# Designing an antibody Fv against a CdiA-CT RNase domain

The target is a bacterial CdiA-CT RNase A domain-containing protein.

Target sequence: MLTRSATYPDRETAQWATQAVVSQNEQLVHRWLTRADRERLTIEAHWPSRAEPVGQVLPQATMLAGHPPVDVRAARVVLKRAPDSALGFTVHATFPILP

Starting Fv, numbered sequentially along each chain: VH: EVQLVESGGGLVQPGGSLRLSCAASGFDIYFNDMHWVRQAPGKGLEWVAYISLLGDSTSYADSVKGRFTISADTSKNTAYLQMNSLRAEDTAVYYCAREDDVVNEDNPDSDSGSRLYWGQGTLVTVSS VL: DIQMTQSPSSLSASVGDRVTITCRASQSIYNELAWYQQKPGKAPKLLIYSATTLESGVPSRFSGSRSGTDFTLTISSLQPEDFATYYCQQYNTYPLTFGQGTKVEIK

Predicted starting complex, target first:
């Protein structure tokens, strides 16, 4: 599905979702940092029972049909190696997703 | 649902140039690593190049470095392989592939894994 | 570069046979290995990723295993549609590299 935009409603929600994705995948992050050569790691998490959406996504088909963005309860985070940082990585990108 | 359609292959003389296209549907190339892999007739698979998600990093096999350039046009959801200074050994079927490397620990089947999903290929023949 | 040494280069087998194909990586790649099936005139199709995880829709007669840098694809009971060429591929380190392939032929 081609996505034209993906937005968090505010910085607080973006920070919460980003931290949640990293925390829920901490063993994968640790394995990536210690065992792999790949510069980046892409991880995601889903919260289908969360009361509030974490963001909105505008698929191309939805946009072309004249419909508003869709509320979503999942996010994707791209990590990049940063050996000079305390965590060993930085958050390169973070955005809400359709599951 | 995910589809990759390569085009632009054909017959070209040594030293010539050709641009291959990979039109993607069912996903957004901006958020995925995209690859080119080639297969000479009757031979095995050889990785050629990739462009990272967000379009900010590229890598090339030594055999094509300096001659081939991978790029993407997100407005057309299309990846490209510009091939210059073509040689007979570049003769191959060229496949475009999407890498799906997104993982999470909540899914019991979710492991660290790079999964390539391939198009049908386009034939490039470099011959006098 | 990581070399993937795949064996055998070809094998002949009958329907119902158990088939084993091996790949050895020239250095540690952890579990970052995939297996692909390719039929003539077709693109490769993913069978297994992360060394042991079966791709959705792939029959359960296919399995993968790992012991250190040695990786094995097993077909427990060969079917007519399984006559193809099989490739292993590591994705731990660029450049991505493939084994040379194993052609599985009917005997």
């Amino acid at each position: 599905m081609l996505t034209r935009s993906a937005t968090y409603p505010d910085r607080e929600t973006a920070q919460w979702a980003t931290q949640a994705v990293v925390s829920q995948n901490e063993q994968l992050v640790h394995r990536w940092l210690t065992r792999a050569d790949r510069e980046r790691l892409t991880i995601e998490a889903h919260w289908p029972s969360r009361a509030e959406p974490v963001g909105q996504v505008l698929p191309q088909a939805t946009m072309l049909a004249g419909h508003p963005p869709v509320d979503v309860r999942a996010a994707r985070v791209v990590l990049k190696r940063a050996p000079d940082s305390a965590l060993g990585f930085t958050v390169h990108a973070t955005f809400p997703i359709l599951p | 649902e995910v589809q990759l359609v390569e085009s632009g292959g054909g017959l070209v003389q040594p030293g010539g140039s050709l641009r291959l296209s990979c039109a993607a549907s069912g996903f957004d190339i901006y958020f995925n690593d995209m690859h080119w892999v080639r297969q000479a007739p009757g031979k095995g698979l050889e990785w050629v190049a990739y462009i990272s998600l967000l379009g900010d990093s590229t890598s090339y096999a030594d055999s094509v470095k300096g001659r081939f350039t991978i790029s993407a046009d997100t407005s057309k959801n299309t990846a490209y392989l510009q091939m210059n200074s073509l040689r007979a050994e570049d003769t191959a079927v060229y496949y475009c592939a999407r890498e799906d490397d997104v993982v999470n620990e909540d899914n019991p089947d979710s492991d660290s894994g790079s999964r390539l999903y391939w198009g049908q290929g386009t034939l490039v023949t470099v011959s006098s | 570069d990581i070399q993937m040494t795949q064996s055998p280069s070809s094998l002949s087998a009958s329907v119902g046979d158990r088939v084993t194909i091996t790949c050895r990586a020239s250095q540690s790649i952890y579990n970052e290995l995939a297996w692909y099936q390719q039929k003539p005139g077709k693109a490769p199709k993913l069978l297994i990723y992360s060394a042991t995880t079966l791709e959705s829709g792939v029959p359960s007669r296919f399995s993968g295993s790992r012991s250190g840098t040695d990786f094995t694809l097993t077909i427990s009971s060969l079917q007519p549609e399984d006559f193809a060429t099989y490739y292993c591929q590591q994705y731990n380190t660029y450049p991505l590299t493939f084994g040379q392939g194993t052609k599985v032929e009917i005997k």

All structures here are generated by a model, and all effects on binding are predicted from them rather than measured.

## The target's strands and neighboring loop

The first design, heavy-chain L54F/N104S, is predicted to boost binding. Leu54 only grazes target Ala93, whereas the larger Phe54 ring lies against target Val78, His92 and Ala93, plausibly burying more surface. Ser104 keeps the packing that Asn104 makes with target Glu44 and adds a hydrogen bond to its backbone. This design cannot divide the credit, and both substitutions enter the parent sequence, the best design so far.

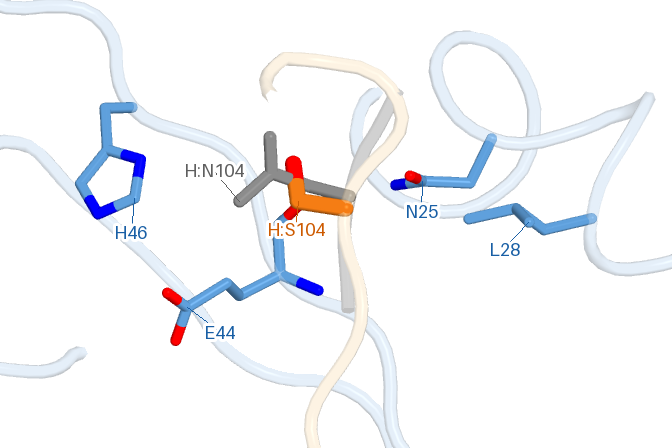
Heavy-chain N104S near target Asn25, Leu28, Glu44 and His46, with the old side chain gray, the new one orange and target residues blue. Only one of the repeated predictions is pictured each time, with dashes for its possible hydrogen bonds; the description keeps to bonds found in a majority of the models.

Light-chain E32D is strongly favored by the calculation. Local contacts do not explain this: Glu32 brushes target Ala36, while Asp32 sits near the like charge of target Asp37. The benefit may be indirect, since heavy-chain Asp33 and Asp111 gain salt bridges to target Arg40 and Arg35, respectively, although heavy-chain Asp56 loses its bridge to Arg40. Asp32 joins the parent sequence.

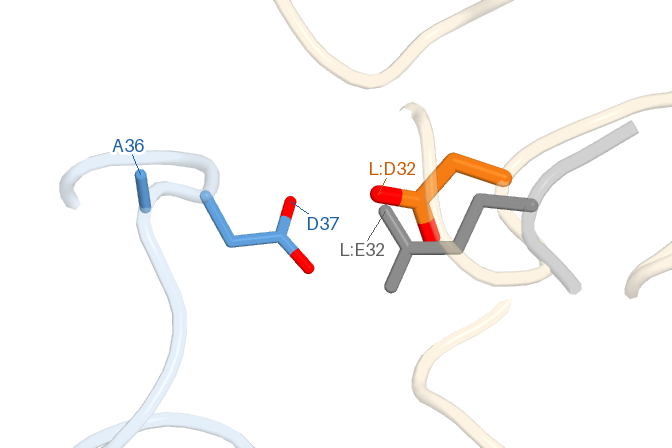
Light-chain E32D beside target Ala36 and Asp37.

Heavy-chain V103L/D111Q is predicted to diminish binding and is dropped. Like valine, Leu103 rests on target Leu28 and pairs its backbone with target Thr42 and Glu44. Uncharged Gln111, however, gives up the salt bridges from Asp111 to target Arg31 and Arg35. The lost charge is the likelier cause, though neither substitution is tested alone.

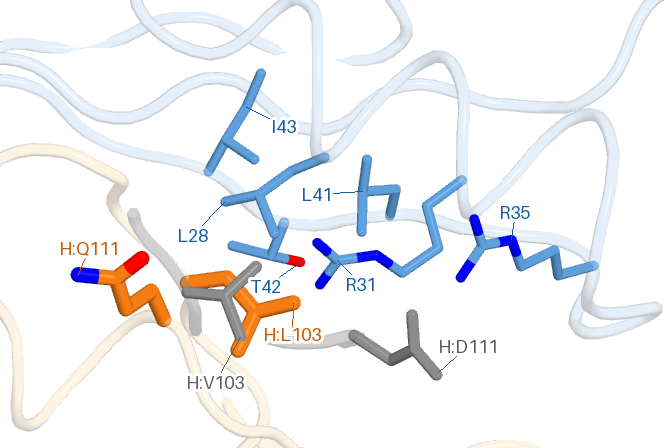
Heavy-chain V103L/D111Q with target Leu28, Arg31, Arg35 and Thr42.

The calculation strongly disfavors heavy-chain G55F, so glycine stays. Gly55, in CDR-H2, makes no consistent target contact, yet with phenylalanine there the model cannot place the antibody reliably. Perhaps the loop needs a backbone shape that glycine allows, or lacks room for a ring.

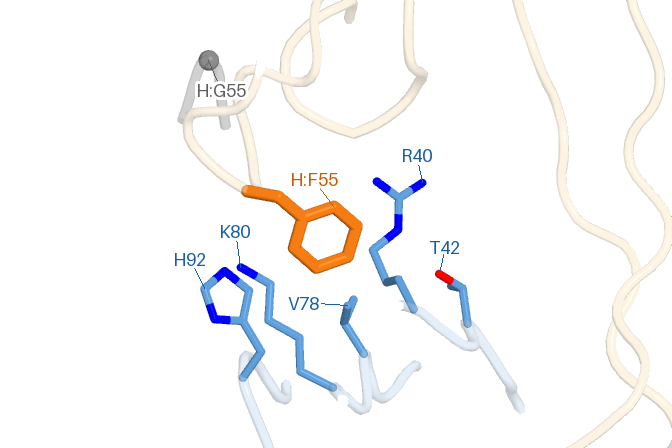
Heavy-chain G55F laid onto the parent's pose, near target Arg40, Thr42, Val78, Lys80 and His92.

Heavy-chain S114T with light-chain N92S is predicted to be highly deleterious, and neither is kept. Thr114 turns a glancing contact with target Arg38 into a hydrogen bond. The shorter Ser92, though, loses the hydrogen bonds from Asn92 to target Asp37 and the Ala36 backbone. A looser hold on this target loop may outweigh the gain, but the two effects cannot be separated.

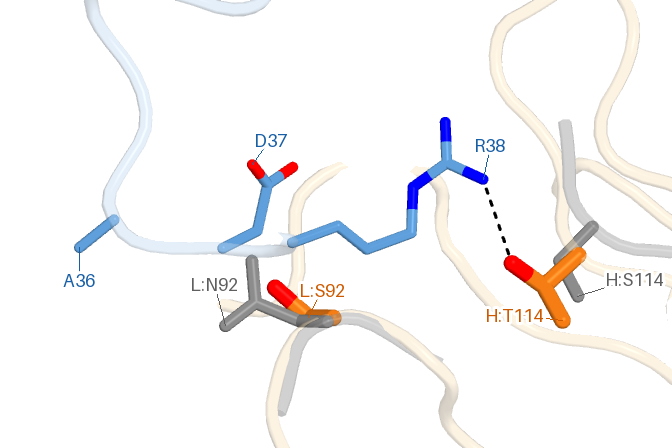
Light-chain N92S and heavy-chain S114T around target Ala36, Asp37 and Arg38.

## CDR-H1 and its partners

With heavy-chain D33Y, binding is predicted to diminish sharply. Asp33 forms a salt bridge with target Arg40, which Tyr33 hardly reaches. The bridges from heavy-chain Glu99 to target Arg38 and from heavy-chain Asp111 to target Arg35 also disappear. A small acid appears to suit this arginine-rich surface better than a bulky neutral ring, and Asp33 remains.

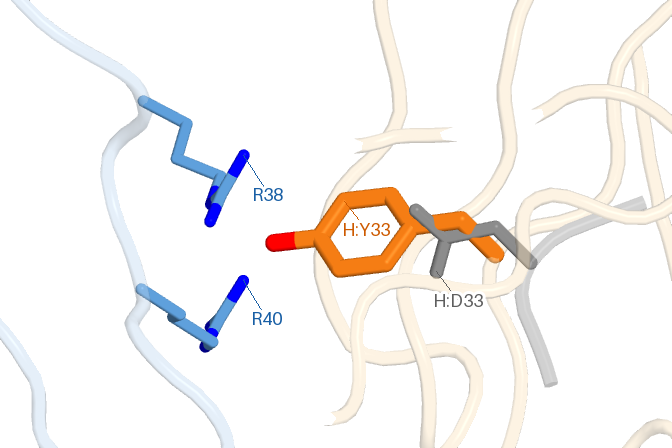
Heavy-chain D33Y next to target Arg38 and Arg40.

Heavy-chain G26V is predicted to be neutral and is not adopted. Either residue hydrogen-bonds to target Met1 backbone to backbone, an interaction that needs no particular side chain.

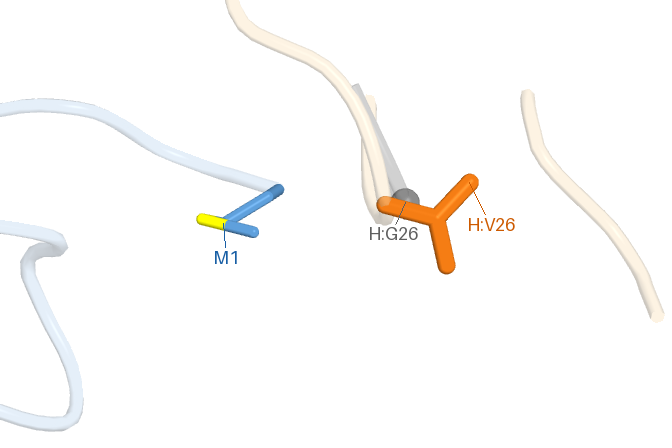
Heavy-chain G26V beside target Met1.

Next door, heavy-chain F27V is neither favored nor disfavored. Phe27 and Val27 both merely skim target Met1 and Leu2, so the ring probably adds little to the interface. The parent sequence is unchanged.

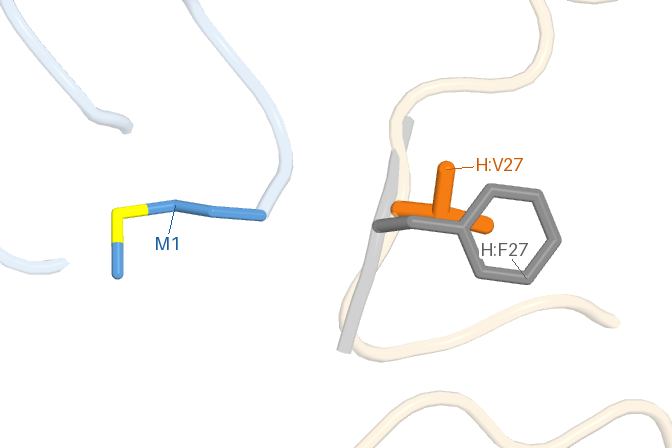
Heavy-chain F27V near target Met1.

## CDR-H3 along the target's helix

Heavy-chain E105Q leaves predicted binding about the same and is set aside. Gln105 preserves the packing of Glu105 against target Asn25, Gln27 and Leu28, keeps its hydrogen bonds and adds one to the target Glu26 backbone. Shape and hydrogen bonding seem to matter more here than charge. Heavy-chain Asp111 loses its bridge to target Arg35, suggesting that this bridge is dispensable.

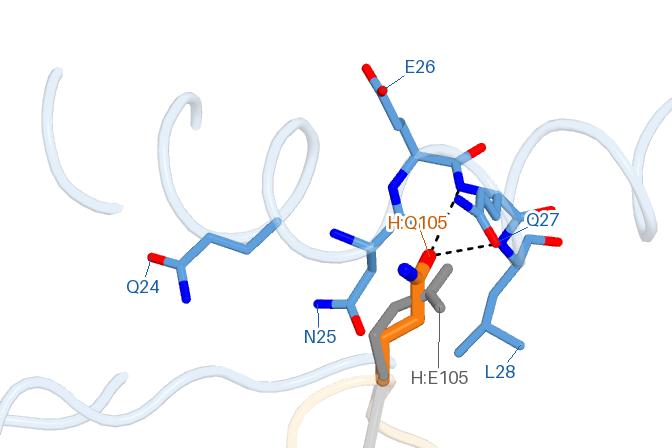
Heavy-chain E105Q against target residues Gln24 through Leu28.

Heavy-chain S112L is predicted to be beneficial. Ser112 makes only faint contact with target Leu28 and Leu41, while Leu112 settles against Arg31 and Trp32 on the target's helix. The tryptophan ring and the hydrocarbon stem of arginine likely offer leucine a good nonpolar surface. Among other shifts, heavy-chain Phe54 regains target Val78, and light-chain Asp32 is no longer close to target Asp37. Leu112 is carried into the parent sequence.

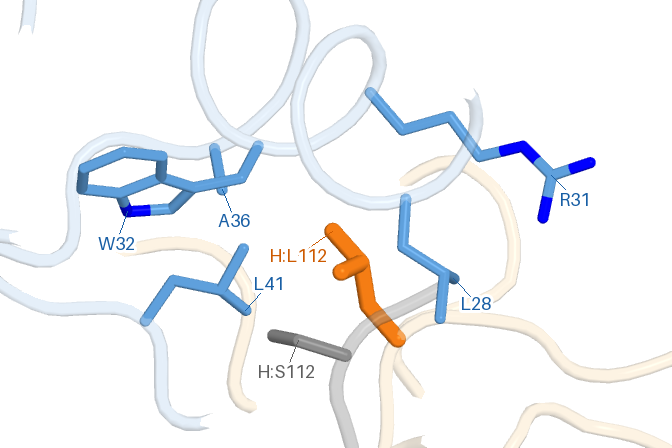
Heavy-chain S112L among target Leu28, Arg31, Trp32, Ala36 and Leu41.

## CDR-H2 and the other binding loops

Heavy-chain F54L/G55F is heavily disfavored by the calculation and is discarded. It removes the ring that covers target Val78, His92 and Ala93 and adds one at the noncontacting Gly55. No trustworthy pose emerges, so the new contacts are unknown.

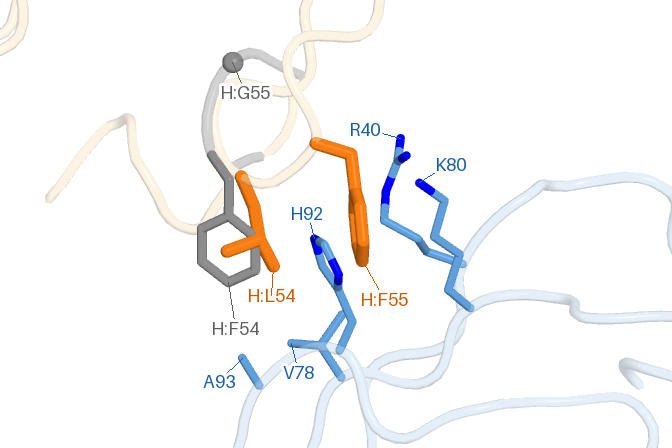
Heavy-chain F54L/G55F laid onto the parent's pose, near target Arg40, Val78, Lys80, His92 and Ala93.

Heavy-chain G55F alone, now in the Leu112 background, is again predicted to be highly deleterious and is rejected. The placement is uncertain even with heavy-chain Phe54 intact, so replacing the glycine could account for the previous result by itself.

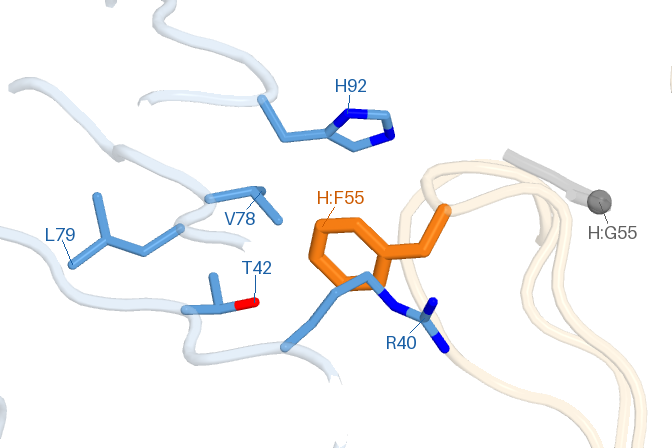
Heavy-chain G55F superimposed on the parent's pose, with target Arg40, Thr42, Val78, Leu79 and His92.

Heavy-chain G55F/S110P is predicted to diminish binding greatly, leaving the parent sequence as it is. Ser110 hydrogen-bonds through its backbone to target Arg31, and proline could restrict that stretch of CDR-H3. With G55F present and no dependable pose, however, the proline's own effect cannot be read.

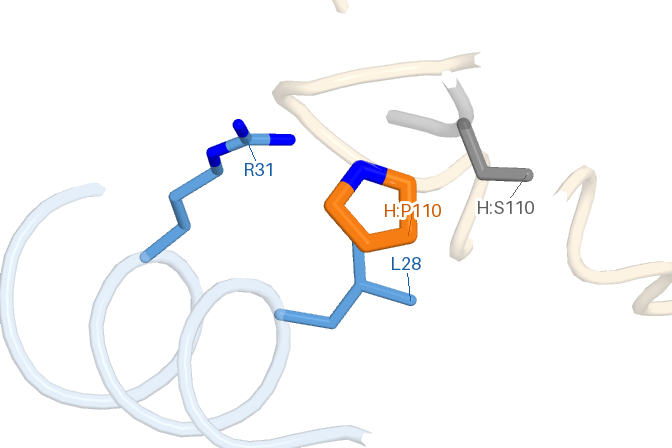
Heavy-chain S110P laid onto the parent's pose, beside target Leu28 and Arg31.

The calculation also strongly disfavors heavy-chain F31Y/G55F, which is not kept. Phe31 rests on target Phe95 in the parent, but this complex is too uncertain to show what Tyr31 does. Suspicion again falls on Phe55.

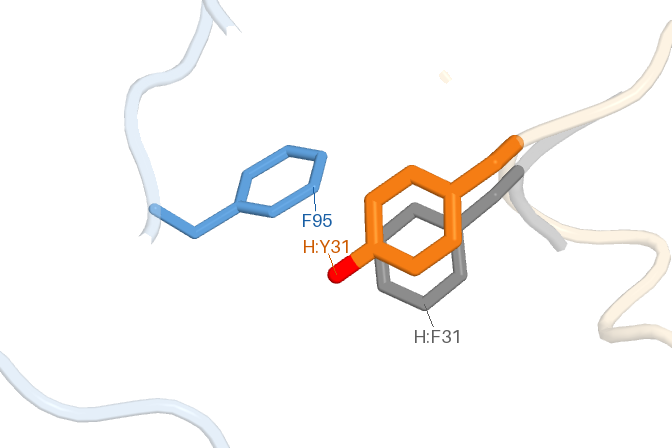
Heavy-chain F31Y superimposed on the parent's pose, next to target Phe95.

On its own, heavy-chain F31Y is predicted to be neutral. Tyr31 meets target Phe95 just as Phe31 does, so the added hydroxyl seems tolerated, which supports blaming G55F in the pair. The parent sequence retains Phe31.

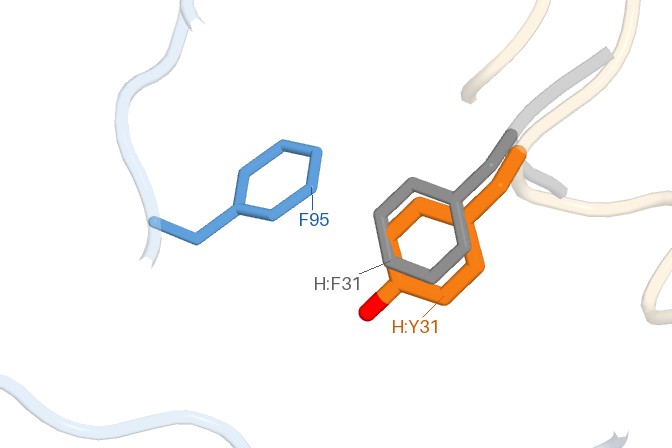
Heavy-chain F31Y against target Phe95.

Light-chain P95R, in CDR-L3, makes little difference to predicted binding and is left out. Neither proline nor arginine holds a steady contact with the target. Hydrogen bonds come and go elsewhere, apparently with no net effect.

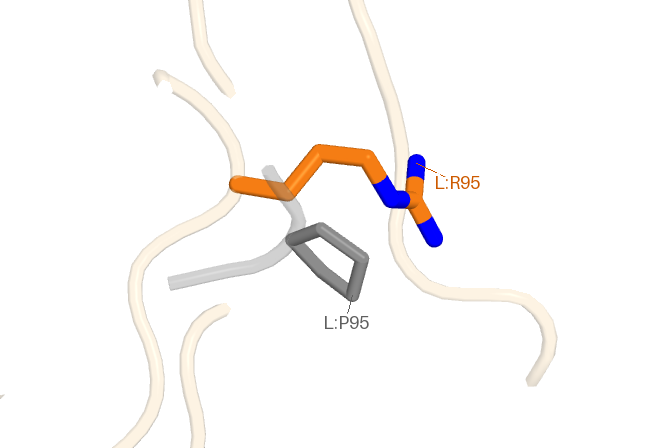
Light-chain P95R with the old binder laid onto the new pose and no target residue close enough to draw.

Heavy-chain F31Y/F54L is predicted to be deleterious and is not adopted. Tyr31 keeps target Phe95 and also reaches target Thr3, but Leu54 loses target Val78 and His92 and only brushes Ala93. Since F31Y alone is neutral, the loss points to the Phe54 ring, which probably also contributes to the first design's gain.

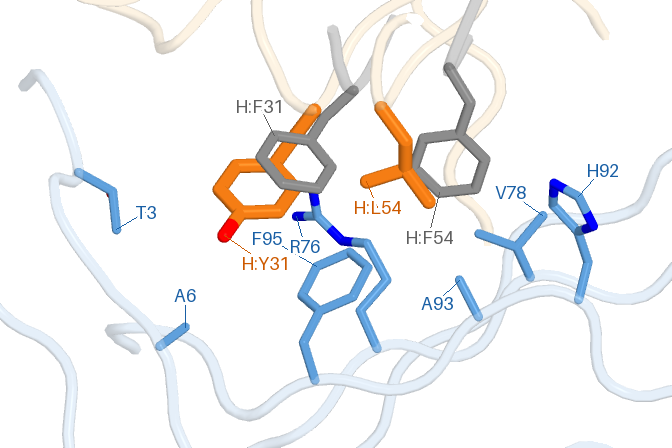
Heavy-chain F31Y/F54L with target Thr3, Val78, His92, Ala93 and Phe95.

## The whole interface

The best design combines heavy-chain L54F/N104S/S112L with light-chain E32D. The calculation strongly favors it over the starting Fv, and its interface is modelled with confidence.

Final sequence: VH: EVQLVESGGGLVQPGGSLRLSCAASGFDIYFNDMHWVRQAPGKGLEWVAYISLFGDSTSYADSVKGRFTISADTSKNTAYLQMNSLRAEDTAVYYCAREDDVVSEDNPDSDLGSRLYWGQGTLVTVSS VL: DIQMTQSPSSLSASVGDRVTITCRASQSIYNDLAWYQQKPGKAPKLLIYSATTLESGVPSRFSGSRSGTDFTLTISSLQPEDFATYYCQQYNTYPLTFGQGTKVEIK

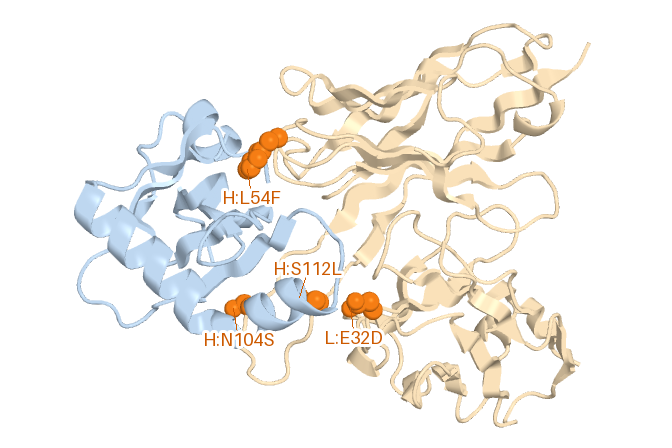
The final complex, with the target pale blue, the binder pale orange and side chains that differ from the start as orange spheres.

On the target's strands, the predictions favor aromatic side chains: phenylalanine at heavy-chain 54 over target Val78, His92 and Ala93, and phenylalanine or tyrosine at heavy-chain 31 against target Phe95. Heavy-chain Val103 pairs its backbone with target Thr42 and Glu44, and heavy-chain Ser104 adds a hydrogen bond, though its separate value is untested. Along the helix, they favor leucine at heavy-chain 112 against target Arg31 and Trp32, and accept glutamate or glutamine at heavy-chain 105.

The target's arginines appear to call for acids. In the final model, heavy-chain Asp56, Glu99 and Asp111 pair with target Arg40, Arg38 and Arg31, respectively. Light-chain Asn92 hydrogen-bonds to the target backbone at Arg35 and Asp37, and aspartate is preferred to glutamate at light-chain 32, for reasons its own contacts leave unclear.

The clearest substitution to avoid is phenylalanine for heavy-chain Gly55, which is strongly disfavored in every background tried. The predictions also argue against tyrosine at heavy-chain 33 and leucine at heavy-chain 54. Less certainly, because these changes come only in pairs, they argue against neutralizing heavy-chain Asp111 or shortening light-chain Asn92.